# Fitting a nanobody to the helix and sheet of a WGR domain

This site on a WGR domain-containing protein from Gammaproteobacteria asks a binder to handle opposite charges with a hydrophobic patch between them. A helix presents acidic side chains among leucine and isoleucines, while the neighbouring strands present arginine, lysine and aromatic rings. Covering the nonpolar surface means also finding partners for the charges that lose their water.

Target sequence: MIVRWENEHDYYLAHLHQDMFGDWVLTRVWGQIGTQFGGIKHTLVSSLDEASILLDDIRHIQESRGMHKVLEADALESLPEPVRAQLQRELPF

Starting nanobody: QVQLQESGGGLVQAGGSLRLSCTTSGFDFNFITMSWFRQAPGEEREFVGRIIVRSGYTRYADSVKGRFTISRDNAKNTFYLQMNSLKTEDTAVYYCAAERLLGTPDYWGQGTQVTVSS

Predicted structure:
């Protein structure tokens, strides 16, 4: 699960994935489009249900901030190559 | 400046109840989670429970499930940890921590001591 929101200047990306131990991790990356300024946060979640609830909370906040969804996919690998390459610069892996 | 302040700690007999408060000040309520942790002397900090702020969804450590409950007030400036059926092993300093939509590290309070006597 990967979702990206943008406005004219900023982006916010959320990536739900499993780590090497099989634990669910929500990785969030944010910043200014076209710069290296931003941040990253990893949040361990106990289940897919908790992950879905947290993602829904984040989506609602993004909408209230005037951010719009520009991308949503089940997996990073399902994205077109140009899009995947762009996102790999923002992801830690 | 963002501040978290725990209160409500104290001395209580085993089997008793205590309610901790975590009051937030100096910022907008854009937290995505609020968590309670505890730390006993010589031990690592232990997760107690978490609330996802918008939904109210709660999750607890197995050691406190059924005895502790996290809630918030309608003003969204204060979170509570209701602790029932307290045991001596619940003795610790209790901390609240807030995870933001943007920004690291998480905000932490200074802690409040809970002591459960037998």
């Amino acid at each position: 699960m990967i979702v990206r929101w943008e406005n004219e200047h900023d982006y916010y990306l959320a990536h739900l994935h499993q780590d090497m131990f099989g634990d669910w991790v929500l990785t969030r990356v944010w910043g200014q489009i076209g710069t290296q300024f931003g941040g990253i946060k990893h949040t361990l979640v106990s289940s897919l249900d908790e992950a879905s609830i947290l993602l829904d909370d984040i989506r609602h906040i993004q909408e209230s901030r005037g951010m719009h969804k520009v991308l949503e996919a089940d997996a990073l690998e399902s994205l077109p190559e140009p899009v995947r390459a762009q996102l790999q610069r923002e992801l830690p892996f | 400046q963002v501040q978290l302040q725990e209160s409500g700690g104290g001395l209580v007999q085993a089997g008793g109840s205590l309610r901790l408060s975590c009051t937030t000040s100096g910022f907008d309520f854009n937290f995505i989670t609020m968590s309670w942790f505890r730390q006993a002397p010589g031990e690592e900090r232990e997760f107690v429970g978490r609330i996802i702020v918008r939904s109210g969804y709660t999750r607890y450590a197995d050691s406190v499930k059924g005895r502790f409950t996290i809630s918030r007030d309608n003003a969204k400036n204060t979170f509570y940890l209701q602790m029932n059926s307290l045991k001596t092993e619940d003795t610790a300093v209790y901390y609240c921590a807030a995870e933001r939509l943007l920004g690291t590290p998480d905000y932490w309070g200074q802690g409040t001591q809970v002591t459960v006597s037998s």

All structures and outcomes described here are computed, and however plausible, none has been measured. Residues are numbered sequentially along each chain, not by an antibody scheme.

## CDR2 on the helix, CDR3 on the sheet

The first mutant combines R50Q, I52F and D106A. The binder's Arg50 forms a salt bridge with target Glu50 and a hydrogen bond to the Leu44 backbone, its Ile52 rests on target Ile53, Leu54 and Asp57, and its Asp106 pairs with target Lys41. Computed binding goes down sharply, and no reliable complex emerges. Lost charge pairs and a bulky ring against the helix could each contribute.

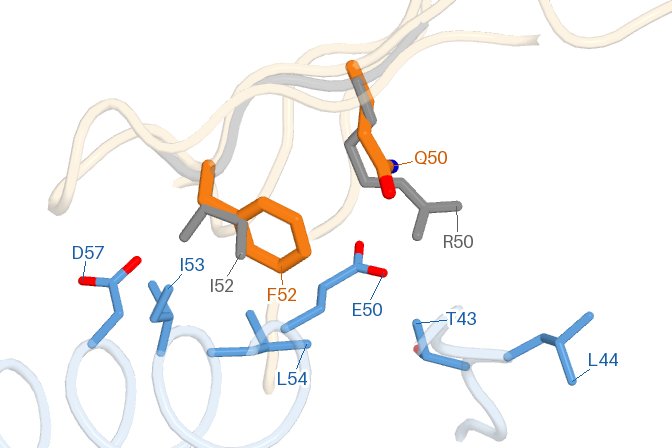
I52F and R50Q are overlaid on the earlier pose, with old side chains gray, new ones orange, and target residues, including Leu44, Glu50 and Leu54, blue. In every panel, a dashed line is a polar contact in that particular model; a bond that most other predictions lack is treated as absent in the text.

Next come I32L, T33G and I52L. In CDR1, Ile32 lies against target Leu54 and Ile58 and Thr33 grazes Leu54, while binder Ile52 covers the adjoining helix surface. The mutant comes out far behind the start in the prediction. Its placement is uncertain, so contacts offer no explanation, though glycine may loosen the loop.

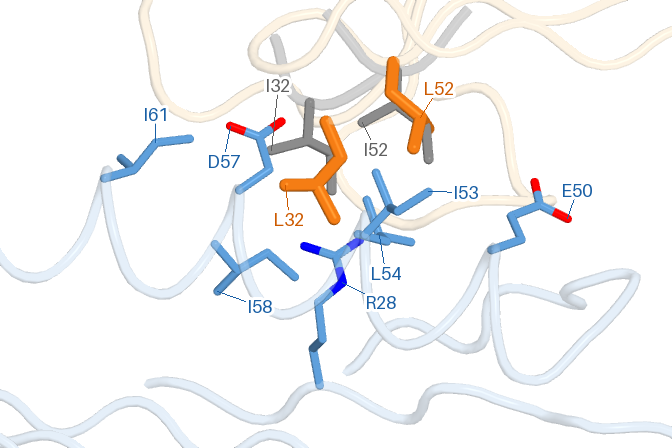
I52L and I32L are overlaid on the earlier pose near target Ile53, Leu54 and Ile58.

L101Y, L102Y and D106H all alter CDR3. Binder Leu101 touches target Tyr12, Ile58, Ile61 and Arg65, with backbone hydrogen bonds to Tyr12 and Arg28. Its neighbour Leu102 meets target Tyr12 and Trp30, and Asp106 pairs with target Lys41. Predicted affinity is much lower, without a dependable binding geometry. Adjacent tyrosines may crowd the space that the leucines fill.

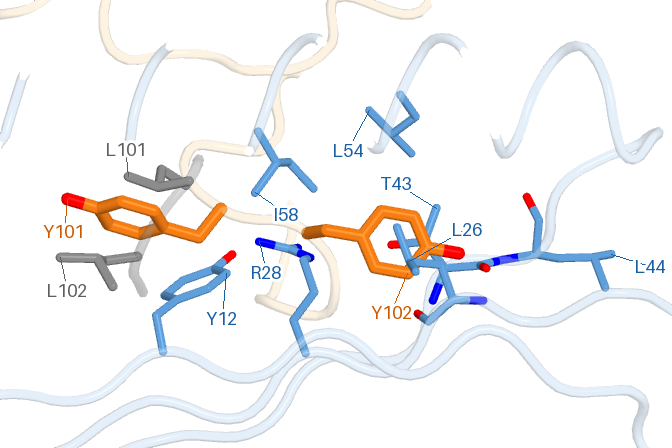
L102Y and L101Y are superimposed on the earlier pose beside target Tyr12, Arg28 and Ile58.

I52P, L102D and D106I replace the binder's contacts with the target's helix, its Tyr12 and Trp30 rings, and its Lys41, respectively. This combination underperforms badly in silico and cannot be placed with confidence. Proline may distort CDR2, and a carboxylate is probably costly to bury against aromatic rings.

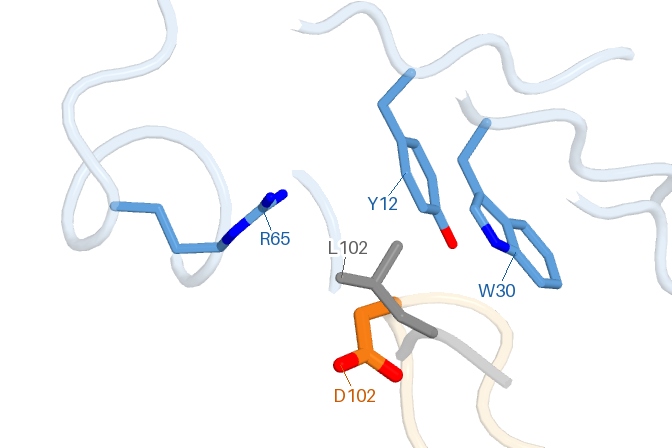
L102D is shown on the earlier pose with target Tyr12, Trp30 and Arg65.

V53K and Y57R add positive charge to CDR2, where Val53 brushes target Asp57 and Tyr57 lies across target Glu50 and Ile53. By the score, the mutant is far inferior to the start. No trustworthy arrangement is found, but the result suggests that extra charge near an acidic helix need not make up for lost nonpolar packing.

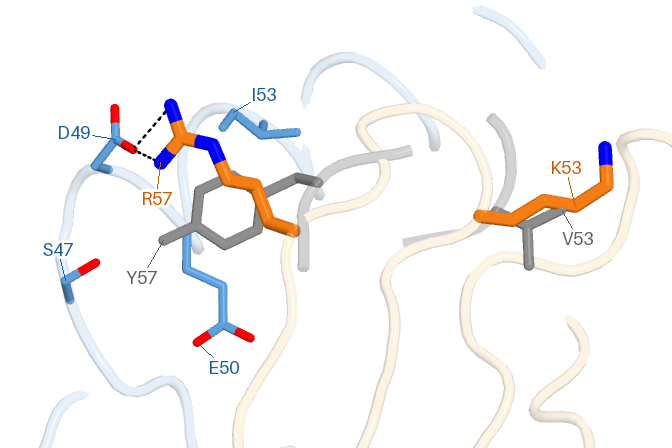
Y57R and V53K appear with target Asp49, Glu50 and Ile53.

Another mutant pairs I52L, at the helix contact, with E99L. Binder Glu99 forms a salt bridge with target Arg28, hydrogen-bonds to Thr43 and leans on Lys41. Computed binding drops steeply, leaving the complex unresolved. Leucine can make neither of the glutamate's polar bonds, a plausible cause that this pair does not isolate.

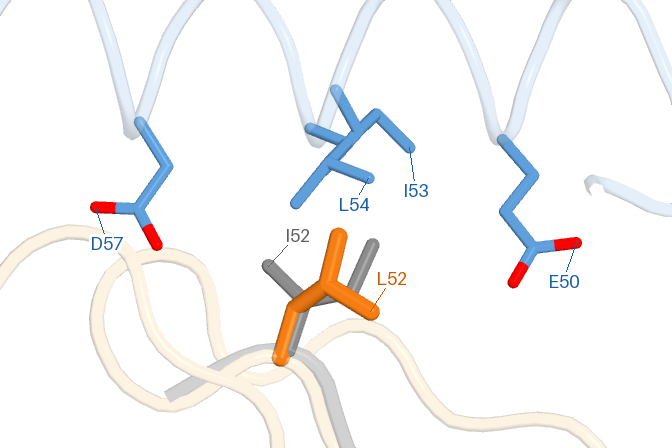
I52L is overlaid on the earlier pose among target Ile53, Leu54 and Asp57.

Y57F, T104R and D106N change the binder's ring over target Glu50 and Ile53, along with the threonine and aspartate that meet target Lys41. The prediction puts this mutant far behind, with no settled orientation. Adding a positive charge while removing a negative one may make CDR3 a poor neighbour for that lysine.

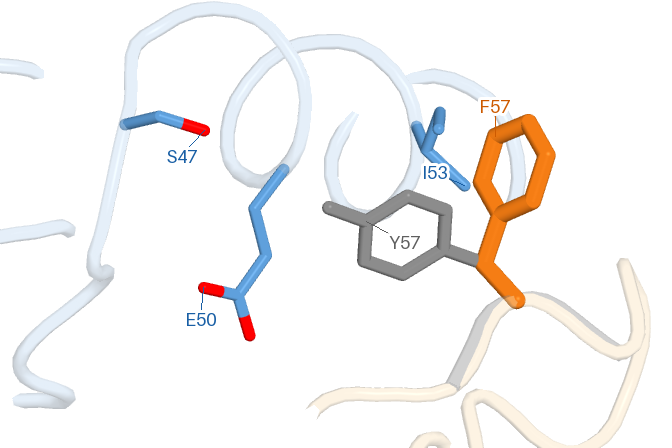
Y57F is shown on the earlier pose beside target Ser47, Glu50 and Ile53.

E99L and L101S replace the binder's partner for target Arg28 and the leucine lodged between target Tyr12 and the helix. Predicted affinity falls a long way, so the start remains the best design so far. New contacts cannot be assigned, but losing a salt bridge and hydrophobic cover together is a likely explanation.

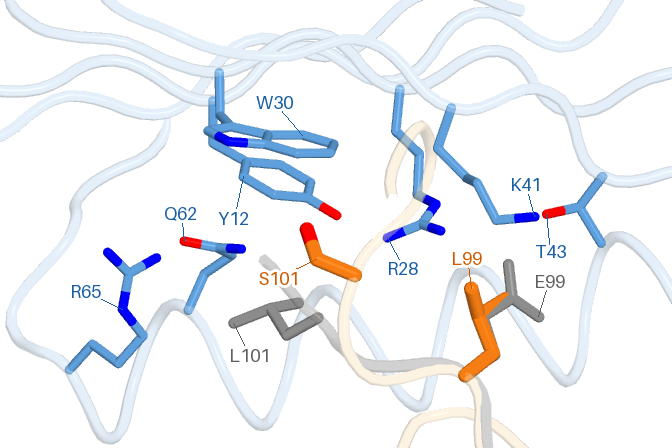
L101S and E99L are superimposed on the earlier pose near target Tyr12, Arg28 and Thr43.

## Around target Glu50 and the aromatic patch

R50K and T104S are conservative mutations. Binder Arg50 engages target Glu50 and the Leu44 backbone, and binder Thr104 rests against target Lys41. Computed binding goes up, and both mutations are carried forward. Lys50 keeps the salt bridge without the backbone bond, Ser104 only skims target Trp30, Ile40 and Lys41, and the backbone of binder Ser55 gains a hydrogen bond to target Asp57. Since the mutated residues themselves make less contact, the benefit may come from a small shift in seating.

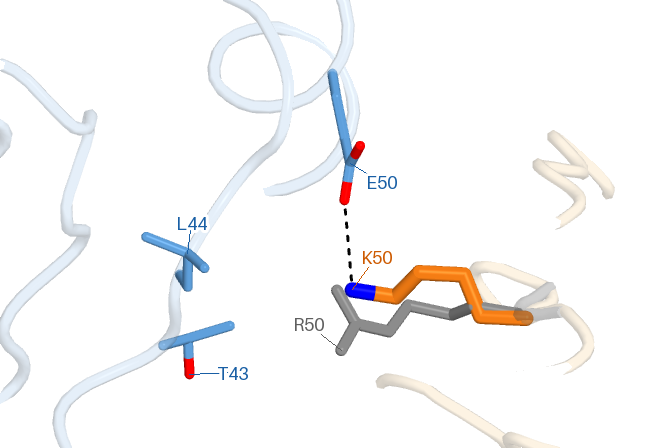
R50K appears with target Thr43, Leu44 and Glu50.

On this new background, K50R and L102F alter the lysine paired with target Glu50 and the leucine against target Tyr12 and Trp30. The mutant is inferior by the score. Arg50 regains its bond to the target's Leu44 backbone, and Phe102 keeps both ring contacts while reaching target Arg65. These added contacts do not explain the decline.

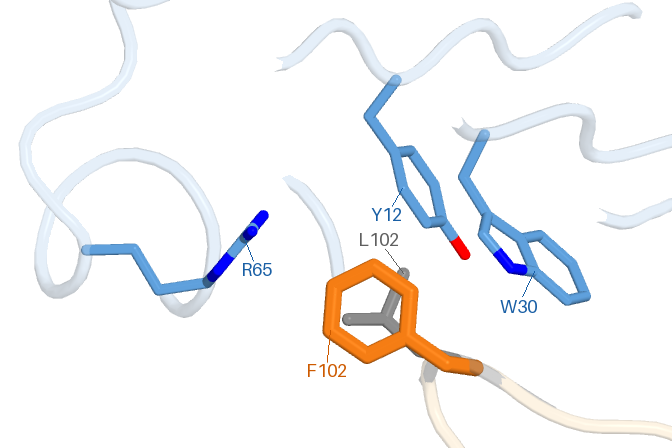
L102F is drawn beside target Tyr12, Trp30 and Arg65.

S55Y, E99D and L101M affect the serine whose backbone bonds to target Asp57, the glutamate paired with target Arg28, and the leucine beside target Tyr12 and Ile61. Predicted affinity is far lower, and the binding mode is uncertain. Aspartate keeps the charge but may fall short of Arg28, although either other mutation could be responsible.

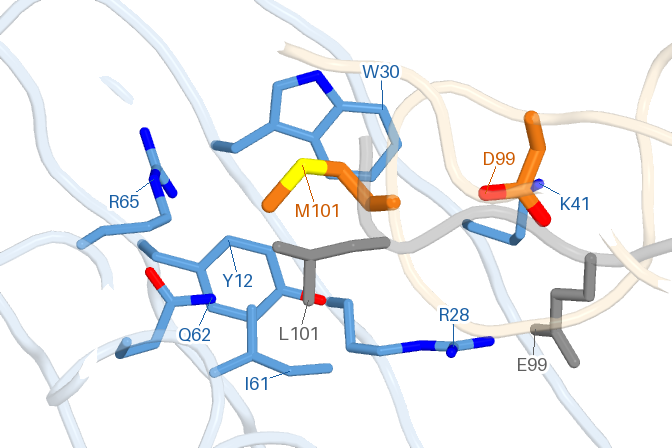
L101M and E99D appear among target Tyr12, Arg28, Lys41 and Ile61.

N30W, K50H and Y57D follow. Binder Asn30 lightly contacts target Ile61, Lys50 pairs with target Glu50, and Tyr57 covers that glutamate and target Ile53. This mutant underperforms heavily in silico and yields no credible complex. Swapping lysine for a mostly neutral histidine while adding an aspartate probably suits the acidic helix poorly.

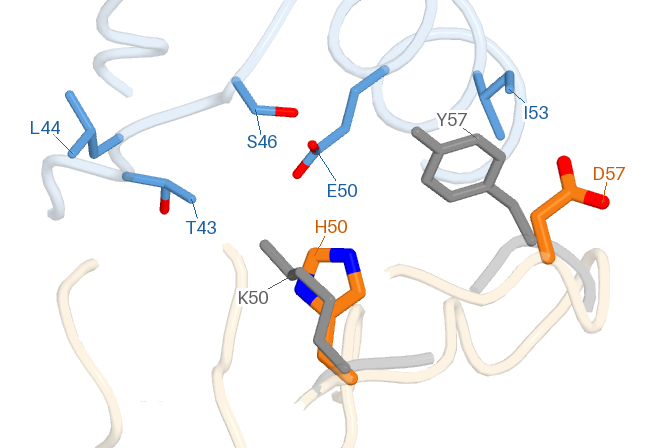
Y57D and K50H are overlaid on the earlier pose near target Leu44, Glu50 and Ile53.

## The helix face from target Ile53 to Arg65

F29S, I52L and G103R span all three binder loops. Phe29 has no persistent target contact, Ile52 sits on target Ile53, Leu54 and Asp57, and Gly103 grazes target Trp30 and Lys41. The mutant comes out ahead in the prediction and becomes the best design so far.

Leu52 holds target Ile53 and Leu54, while Ser29 and Arg103 make only glancing contact. Binder Ser55 adds a hydrogen bond to target Asp57, and Ser104 bonds to target Ile40 and Lys41, though some contacts vanish, including binder Ile32 against target Leu54. The loops may be settling differently, and no single mutation can take the credit. I52L is evidently acceptable here, despite its presence in earlier losses.

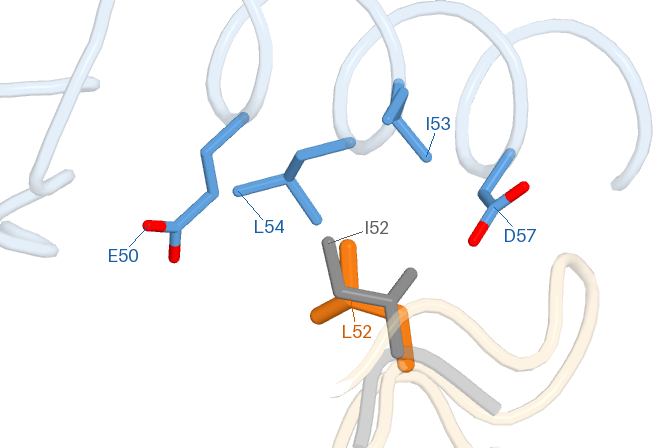
I52L is shown with target Glu50, Ile53, Leu54 and Asp57.

R59H and L101Y come next. Binder Arg59 hydrogen-bonds to target Ser46 and pairs with Glu50, while binder Leu101 now touches target Tyr12, Ile61 and Arg65. Computed binding goes down. Tyr101 adds a hydrogen bond to target Arg65, but His59 merely rests on Ser46, and binder Ser55 loses its bonds to target Asp57. Those polar losses may outweigh the gain.

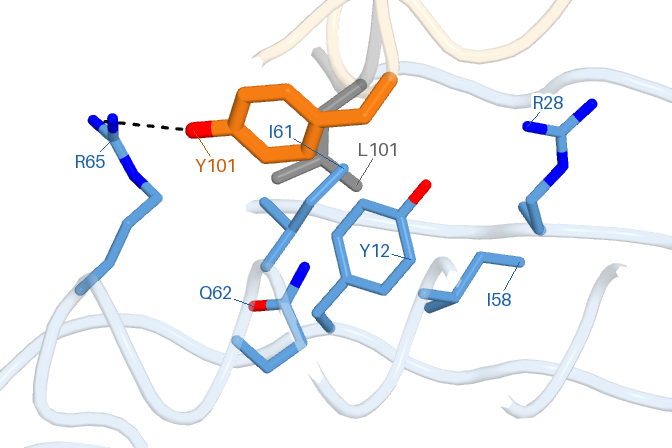
L101Y appears amid target Tyr12, Ile61 and Arg65.

F31I, K50R and L101I change a ring that brushes target Ile61, the lysine paired with target Glu50, and the leucine against target Tyr12, Ile61 and Arg65. Predicted affinity is much lower. Ile31 has no lasting contact, Arg50 recovers the bond to target Leu44, and Ile101 trades target Arg65 for Ile58 and a backbone bond to Arg28. Binder Ser55 loses its backbone bond to target Asp57. These mixed changes hardly account for so large a fall.

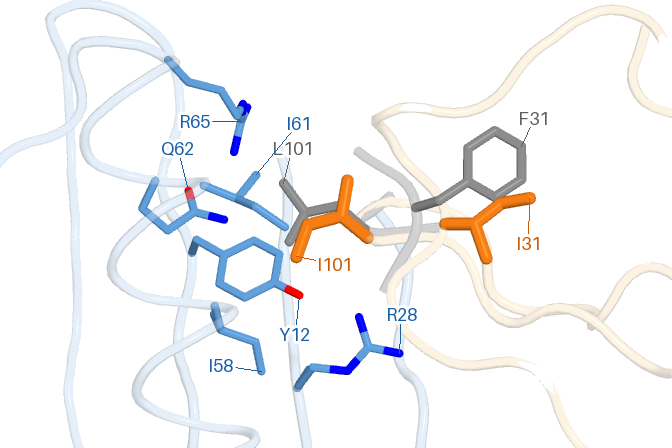
L101I and F31I are drawn with target Tyr12, Ile58 and Ile61.

R54A and S55N alter the tip of CDR2. Arg54 lies along target Asp57 and His60 and hydrogen-bonds to the histidine, while Ser55 bonds to the aspartate. The mutant is greatly inferior by the score, and its position on the target is unclear. Alanine cannot reach as arginine does, and asparagine may not reproduce serine's bonding geometry.

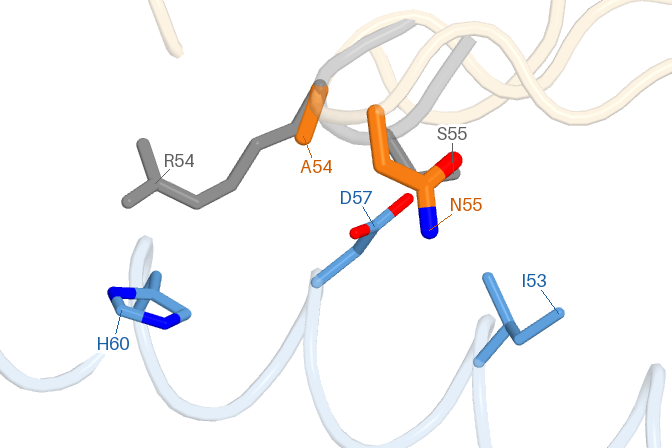
R54A and S55N are superimposed on the earlier pose beside target Ile53, Asp57 and His60.

K50R and L101I now appear with Phe31 intact, again replacing the partner of target Glu50 and the leucine beside target Tyr12. The pair comes out behind the best design so far in the prediction, though less severely than with F31I. Arg50 keeps the salt bridge, Ile101 loses target Arg65 and the backbone bond to Tyr12, and binder Ser55 again loses its backbone bond. Isoleucine's branching near the backbone may fit less well. The comparison also suggests that Phe31 matters, perhaps by supporting CDR1.

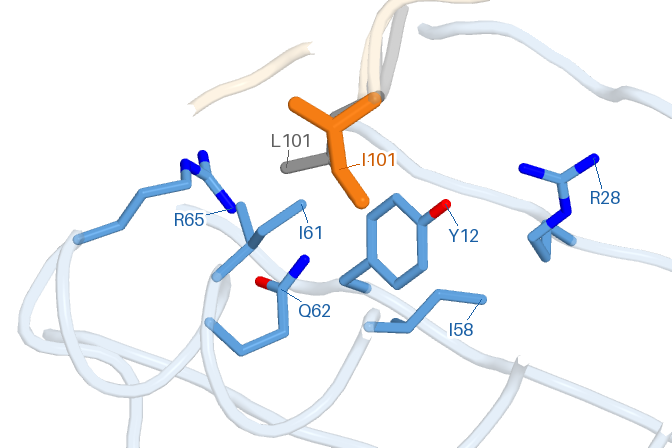
L101I is shown among target Tyr12, Arg28, Ile61 and Arg65.

## The strands and the loop at target Ser46

S29F, R103G and S104D restore two starting residues and add an acid. Binder Ser29 skims target Ile61, Arg103 skims target Trp30 and Lys41, and Ser104 hydrogen-bonds to target Ile40 and Lys41. The mutant underperforms in silico. Phe29 drifts out of contact, Gly103 stays peripheral, and Asp104 loses the serine's bonds without forming a salt bridge to Lys41. That loss may outweigh contacts gained elsewhere in CDR3, though the reversions could also matter.

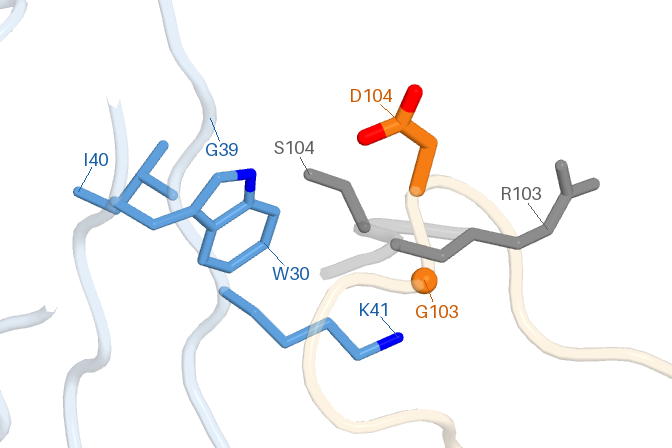
S104D and R103G appear beside target Trp30, Ile40 and Lys41.

K50R, R59G and R100H change both binder partners of target Glu50, of which Arg59 also bonds to target Ser46, plus an arginine that only grazes target Arg28. Predicted affinity is higher, and all three mutations are kept. Arg50 engages target Glu50 and the Leu44 backbone, Gly59 gives up its predecessor's polar bonds, and the His100 backbone bonds to target Arg28. Binder Ile32 and Thr33 settle onto target Leu54, while some contact with Lys41 is lost.

Every earlier mutant carrying K50R retains Arg59, so its removal may ease crowding of positive charges. Histidine may likewise reduce repulsion near target Arg28. Neither effect is isolated.

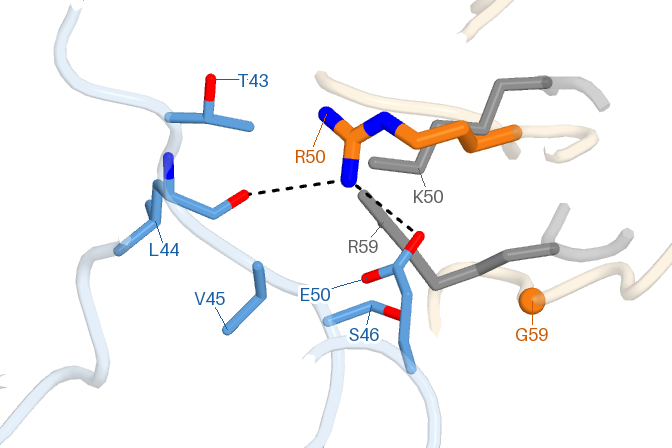
K50R and R59G are drawn with target Leu44, Ser46 and Glu50.

## The whole interface

This last mutant is the best design overall, far superior to the start by the score and with a confidently predicted interface. It carries F29S, I52L, R59G, R100H, G103R and T104S, with position 50 back at arginine.

Final sequence: QVQLQESGGGLVQAGGSLRLSCTTSGFDSNFITMSWFRQAPGEEREFVGRILVRSGYTGYADSVKGRFTISRDNAKNTFYLQMNSLKTEDTAVYYCAAEHLLRSPDYWGQGTQVTVSS

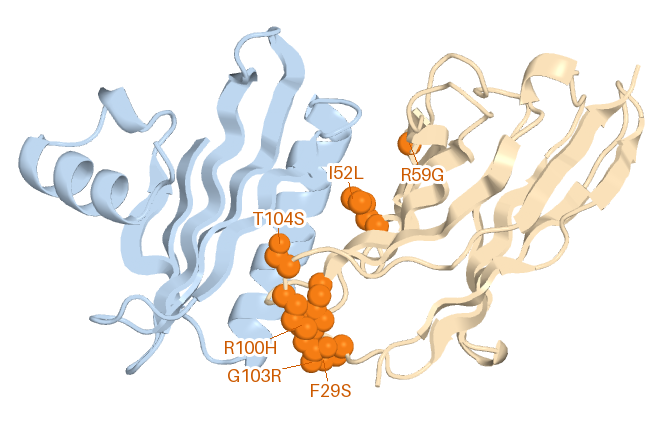
The final complex shows the target in pale blue and the binder in pale orange, with side chains that differ from the start as orange spheres.

Along the helix, the predictions favor moderate-sized nonpolar side chains bordered by specific polar bonds. Binder Ile32, Thr33 and Leu52 cover target Leu54 and its neighbours, and Tyr57 lays a ring over target Glu50 and Ile53. Binder position 50 calls for arginine or lysine to meet target Glu50, with the choice depending on its surroundings, while a second salt bridge from position 59 is dispensable. Binder Arg54 and Ser55 supply the bonds to target Asp57 and His60.

On the sheet side, they favor binder Glu99 and Asp106 as acidic partners for target Arg28 and Lys41. Leucines at 101 and 102 cover target Tyr12, Trp30 and the nearby helix, backbone hydrogen bonds fasten CDR3, and a small hydroxyl side chain at 104 reaches the target's Ile40 backbone.

The predictions argue against removing those CDR3 acids, reshaping the leucine pair, putting a charge at binder position 57, or replacing Phe31 with isoleucine. Most of these warnings rest on combined mutations and are tentative for any one position. Extra contacts alone do not reliably raise predicted affinity, so each mutation is best judged with its neighbours.